Designing an antibody against a helix-turn-helix protein

How does an antibody grip a mostly helical surface where leucines, valines and alanines lie among charged side chains? Covering nonpolar groups is favorable, but any polar group that loses its water needs a new partner. This is the problem posed by our target, a helix-turn-helix protein from Actinomycetes, possibly a single domain of it.

Target sequence: MAAAKPVLRWYDAFRVALDIVFEQNAISLEAVAERLAMSPRTLQRRLAEHETNWRTEVERVRQERALALLSDPELPMRSIARRLGYSDERALRRAVRRWHGAPPFAVRDGLVAG

Starting antibody Fv: VH: QVQLQESGPGLVKPSETLSLTCTVSGGSISSLRYFWGWIRQPPGKGLEWIGSINALGITHYNPSLKSRVTISVDTSKNQFSLKMNSMTAADTAVYYCARLDIRGLGGPLPHPVLVFAYWGQGTLVTVSS VL: QSALTQPPSVSGAPGQRVAISCTGSSANSGGLYYVHWYQQLPRTAPKLLIYGDSFRPSGVPDRFSGSQSGTSASLVITGLQPEDEADYFCQSRPYGSTSAVFGTGTKVTVL

Every structure and outcome here is computed, and none is measured. Binder residues are marked heavy or light and numbered sequentially along each chain; all others belong to the target.

At the start, heavy CDR1 and CDR2 meet the target between E64 and D72. Heavy CDR3 reaches L67 and the stretch from H100 to L111, and the light chain meets D109 through G114.

What does light T98R, in CDR3, do to the starting design?

Prediction: It ranks better. Arginine rests against target V112 as threonine did, while heavy N54 gains a hydrogen bond to target S71. A subtle shift in fit may help, though the local contact doesn't explain the gain. The edit is carried forward.

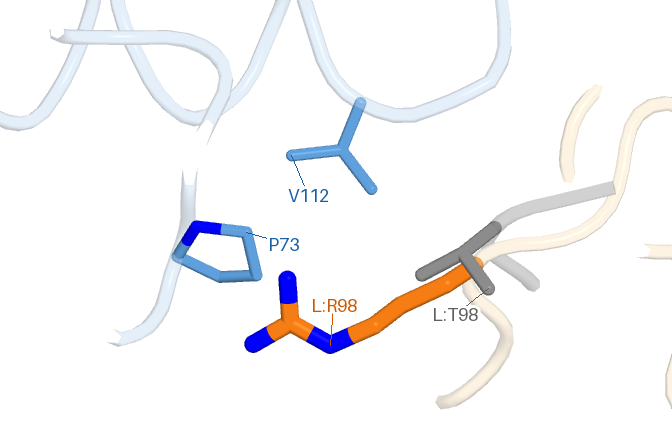
Light T98R is shown by target P73 and V112, with the old side chain gray, the new one orange and target residues blue. The close-ups each come from a single predicted structure, whose polar contacts are dashed; only those that persist from model to model count as bonds in the text.

How do heavy L32T, heavy L114P and light R98K compare with the best design so far?

Prediction: They rank far worse, with no reliable placement on the target. Heavy L32 had covered E64, R65 and A68, heavy L114 had met L111 and G114, and light R98 had touched V112. Threonine offers less nonpolar surface and proline constrains the backbone, but no single edit can be blamed.

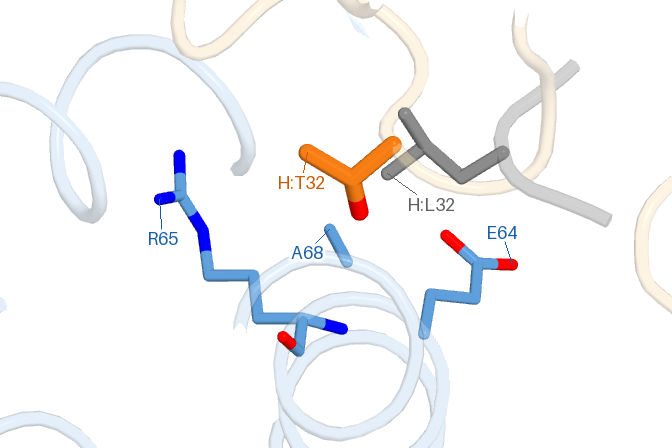
Heavy L32T is shown with target E64, R65 and A68.

What happens with heavy G106T, in CDR3?

Prediction: The ranking is about the same. Glycine only grazes target W99 and H100, and threonine finds no lasting partner. The added side chain seems to offer nothing, and glycine stays.

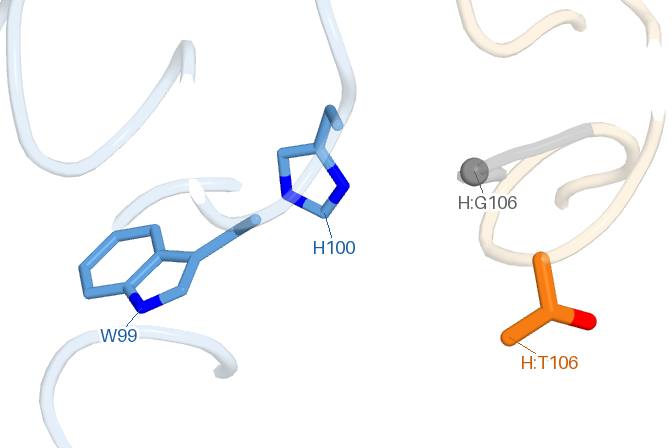
Heavy G106T is shown near target W99 and H100.

And if heavy I58L is paired with heavy I102D?

Prediction: The pair is predicted to bind far worse, and its docking is uncertain. Heavy I58 had leaned on D72, and heavy I102 had bridged L67 and L111. Burying a carboxylate between leucines is probably costly, although the change in branching at heavy 58 may also matter.

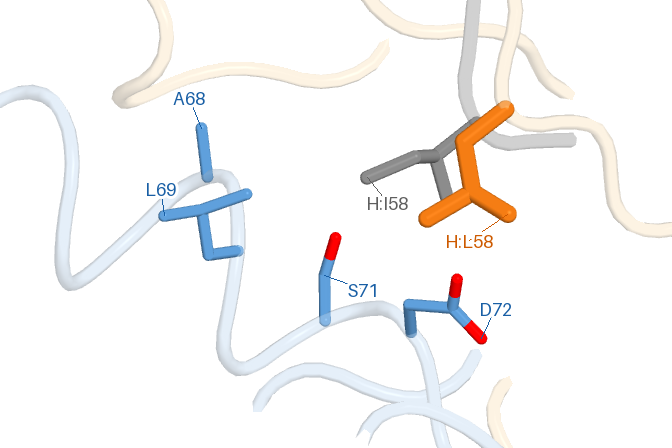
Heavy I58L is overlaid on the earlier pose beside target A68, L69, S71 and D72.

How does heavy CDR3 respond to L105M, P112A and V113L together?

Prediction: The design ranks far worse and has no convincing bound arrangement. Previously, heavy L105 lay against L67 and H100, heavy P112 met V107, and heavy V113 brushed G110. All the replacements are nonpolar, so shape or loop stiffness may matter as much as greasiness.

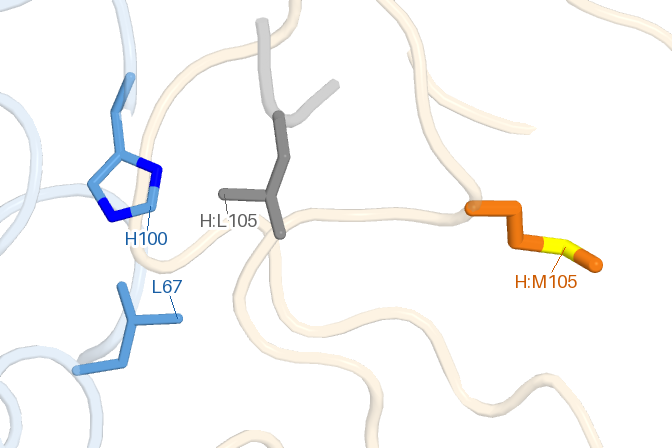
Heavy L105M is overlaid on the earlier pose beside target L67 and H100.

What about heavy N54D alone, in CDR2?

Prediction: It is predicted to destabilize the complex greatly, leaving the geometry unresolved. Asparagine had formed hydrogen bonds with target S71 and the backbone of A68. Aspartate is similar in size but charged, and it lacks the amide's hydrogen bond donor, which this spot probably needs.

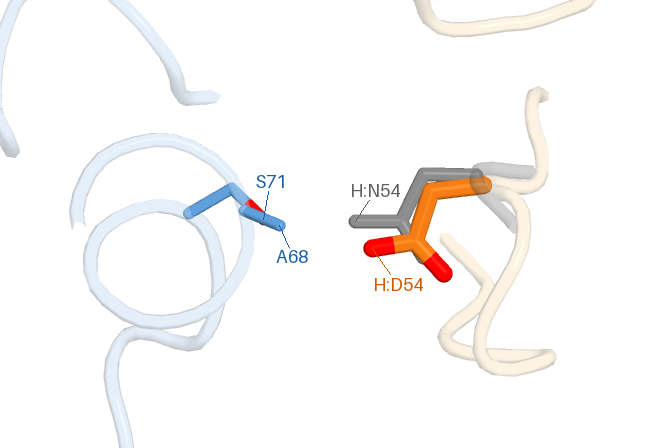
Heavy N54D is overlaid on the earlier pose beside target A68 and S71.

Where do heavy L32D, heavy L105N and heavy P112W take us?

Prediction: To a design that ranks far worse, without a dependable pose. Aspartate puts negative charge where leucine touched target E64, asparagine puts a polar group by L67, and tryptophan adds bulk where proline met V107. Any of these could contribute.

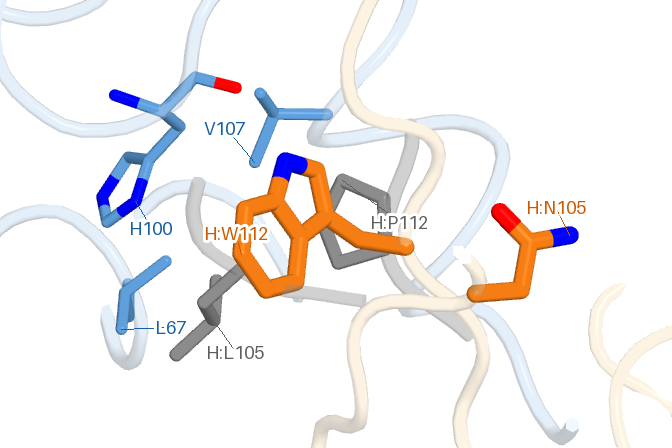
Heavy P112W and L105N are overlaid on the earlier pose beside target L67, H100 and V107.

What follows from heavy L114N with light S99L?

Prediction: Predicted binding is far worse, and the new contacts cannot be assigned. Heavy L114 had rested on L111 and G114, whereas light S99 only skimmed A113. Lost nonpolar packing is a plausible cause, but so is crowding by the new leucine.

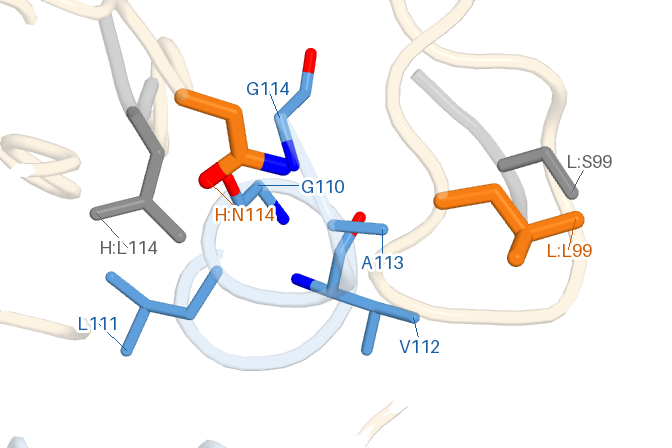
Heavy L114N and light S99L are overlaid on the earlier pose along target G110 through G114.

How do heavy L32M, heavy N54D and light R98G fare?

Prediction: They rank far worse, with no trustworthy complex. Methionine alters the side chain facing target E64, R65 and A68, and glycine removes the one touching V112. Heavy N54D was very damaging alone, so it may suffice to explain this.

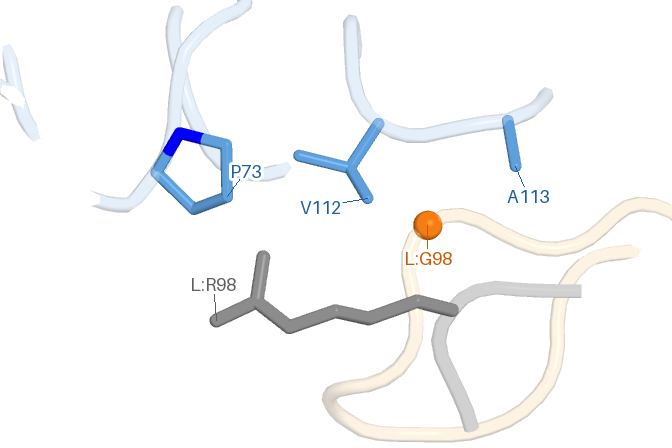
Light R98G is overlaid on the earlier pose beside target P73, V112 and A113.

What is the effect of light R93Y, in CDR3?

Prediction: This edit is predicted to destabilize the complex severely, and no clear pose emerges. Arginine had held target D109 through a salt bridge and a hydrogen bond to its backbone. Tyrosine has no positive charge, which suggests that the charge pairing matters.

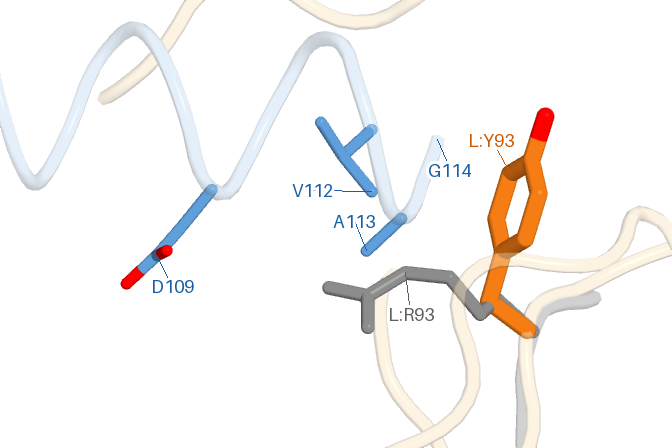
Light R93Y is shown with target D109, V112, A113 and G114.

What if the edits are heavy P112S, heavy L114M and light S99D?

Prediction: The variant ranks far worse and cannot be placed with confidence. Serine removes the ring that met target V107, methionine is more flexible than the leucine against L111, and aspartate brings charge near A113. Their effects cannot be separated.

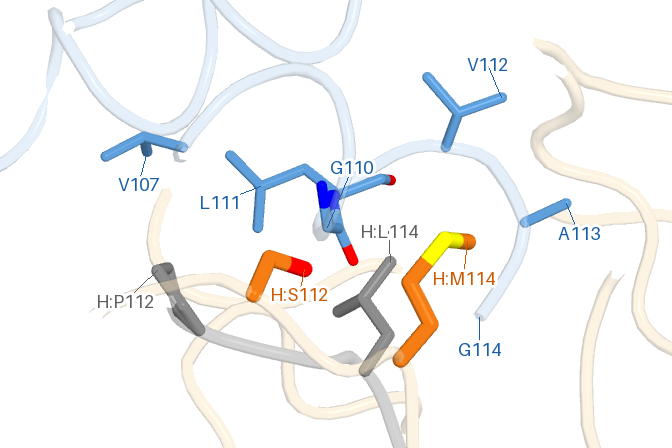
Heavy P112S and L114M are overlaid on the earlier pose beside target V107 and G110 through G114.

What do aromatic rings do, as in heavy L105F with heavy P112F?

Prediction: The design is predicted to bind worse. Heavy F112 keeps V107 and reaches H100, but heavy F105 loses leucine's hold on L67 and H100, and heavy H111 leaves A106. The rings may fit only by rearranging the loop.

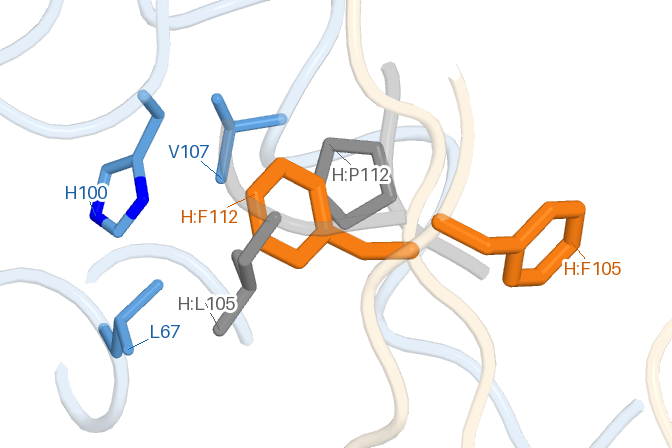
Heavy P112F and L105F are shown with target L67, H100 and V107.

How does the complex respond to heavy H111R with light A100R, each in its chain's CDR3?

Prediction: The pair is predicted to stabilize it. Heavy R111 keeps histidine's contact with target A106 and adds a salt bridge to D109. Light R100 settles against A113, which alanine scarcely reached, and hydrogen bonds to the backbone of target L111. Arginine's reach and hydrogen bond donors plausibly help at either position. Both edits join light T98R in the best design so far.

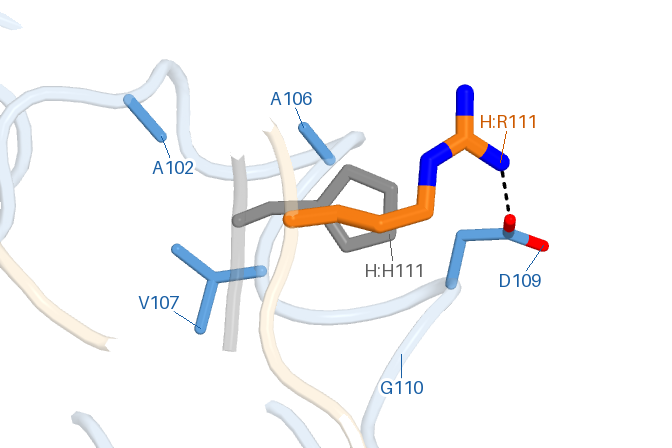
Heavy H111R is shown with target A102, A106, V107, D109 and G110.

From there, what do heavy L32Y, heavy G106L and light R100K bring?

Prediction: They rank far worse. Heavy Y32 keeps E64 and R65 and hydrogen bonds to the latter, but loses A68. Heavy L106 now lies against W99 and H100. Light K100 touches A113 and G114 but gives up the backbone bond to L111. The new contacts apparently fail to repay the losses.

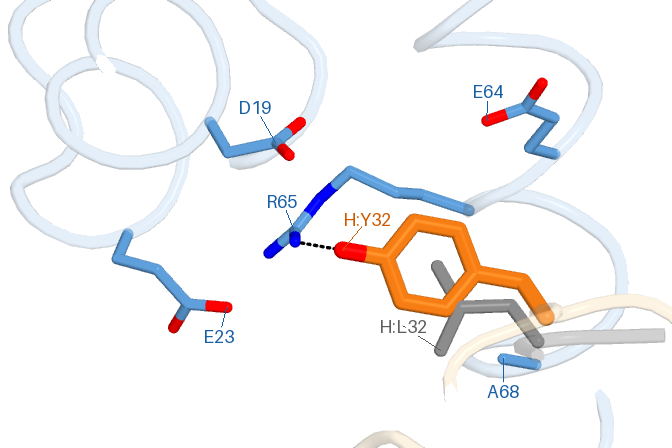
Heavy L32Y is shown with target D19, E23, E64, R65 and A68.

What does heavy L114K do by itself?

Prediction: It is predicted to bind far worse. Lysine still touches target L111 and adds a hydrogen bond to its backbone, while light R100 gains one to the backbone of G114. However, heavy N54 loses its bond to A68, and heavy H60 its packing against S71. A charge in this nonpolar spot may be costly to bury and may shift the interface.

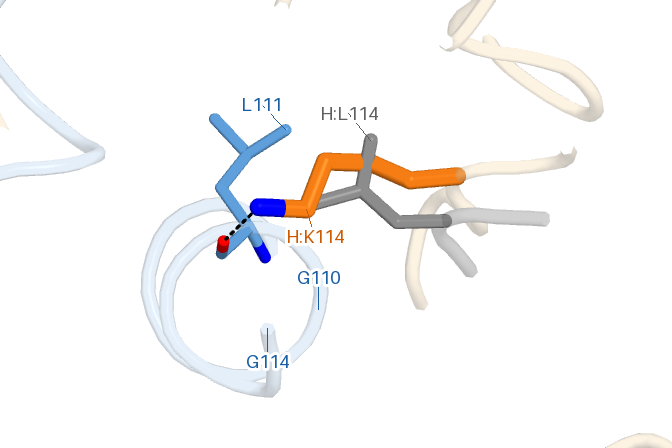
Heavy L114K is shown with target G110, L111 and G114.

And what of heavy R33K, heavy L114V and light D53N?

Prediction: Together they rank better, and all are kept. Valine preserves leucine's contact with target L111, while neither heavy 33 nor light 53 holds the target steadily just before or after the change. A compact nonpolar side chain may suit heavy 114, but the contacts don't explain the gain.

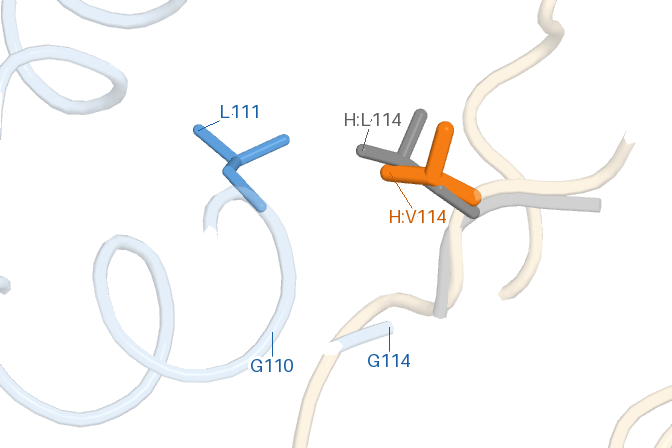
Heavy L114V is shown with target G110, L111 and G114.

This is the best design overall, carrying heavy R33K, H111R and L114V with light D53N, T98R and A100R. It ranks far better than the start, and its interface is modelled with confidence.

Final antibody Fv: VH: QVQLQESGPGLVKPSETLSLTCTVSGGSISSLKYFWGWIRQPPGKGLEWIGSINALGITHYNPSLKSRVTISVDTSKNQFSLKMNSMTAADTAVYYCARLDIRGLGGPLPRPVVVFAYWGQGTLVTVSS VL: QSALTQPPSVSGAPGQRVAISCTGSSANSGGLYYVHWYQQLPRTAPKLLIYGNSFRPSGVPDRFSGSQSGTSASLVITGLQPEDEADYFCQSRPYGSRSRVFGTGTKVTVL

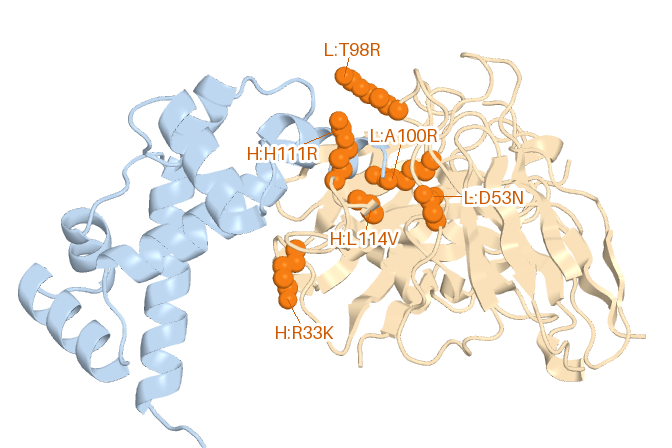
The final complex is shown with the target pale blue, the binder pale orange and side chains that differ from the start as orange spheres.

So what does this target want? The predictions favor well-fitted nonpolar side chains: heavy L32 and L56 against A68, heavy I102 and L105 around L67, heavy P112 on V107, and valine or leucine at heavy 114 against L111. Much of that evidence comes from combined edits, and for heavy L56 from the structure alone.

Around this core, they favor a neutral hydrogen bond donor at heavy 54, which shares S71 with heavy H60. They also favor arginines: light 93 and heavy 111 for D109, light 100 for the backbone of L111, and light 98 for V112 and, in the final model, P73 and E74. They argue against aspartate at heavy 54, lysine at heavy 114 and tyrosine at light 93, and, less certainly, against polar or bulky replacements in the nonpolar core, even ones that add contacts.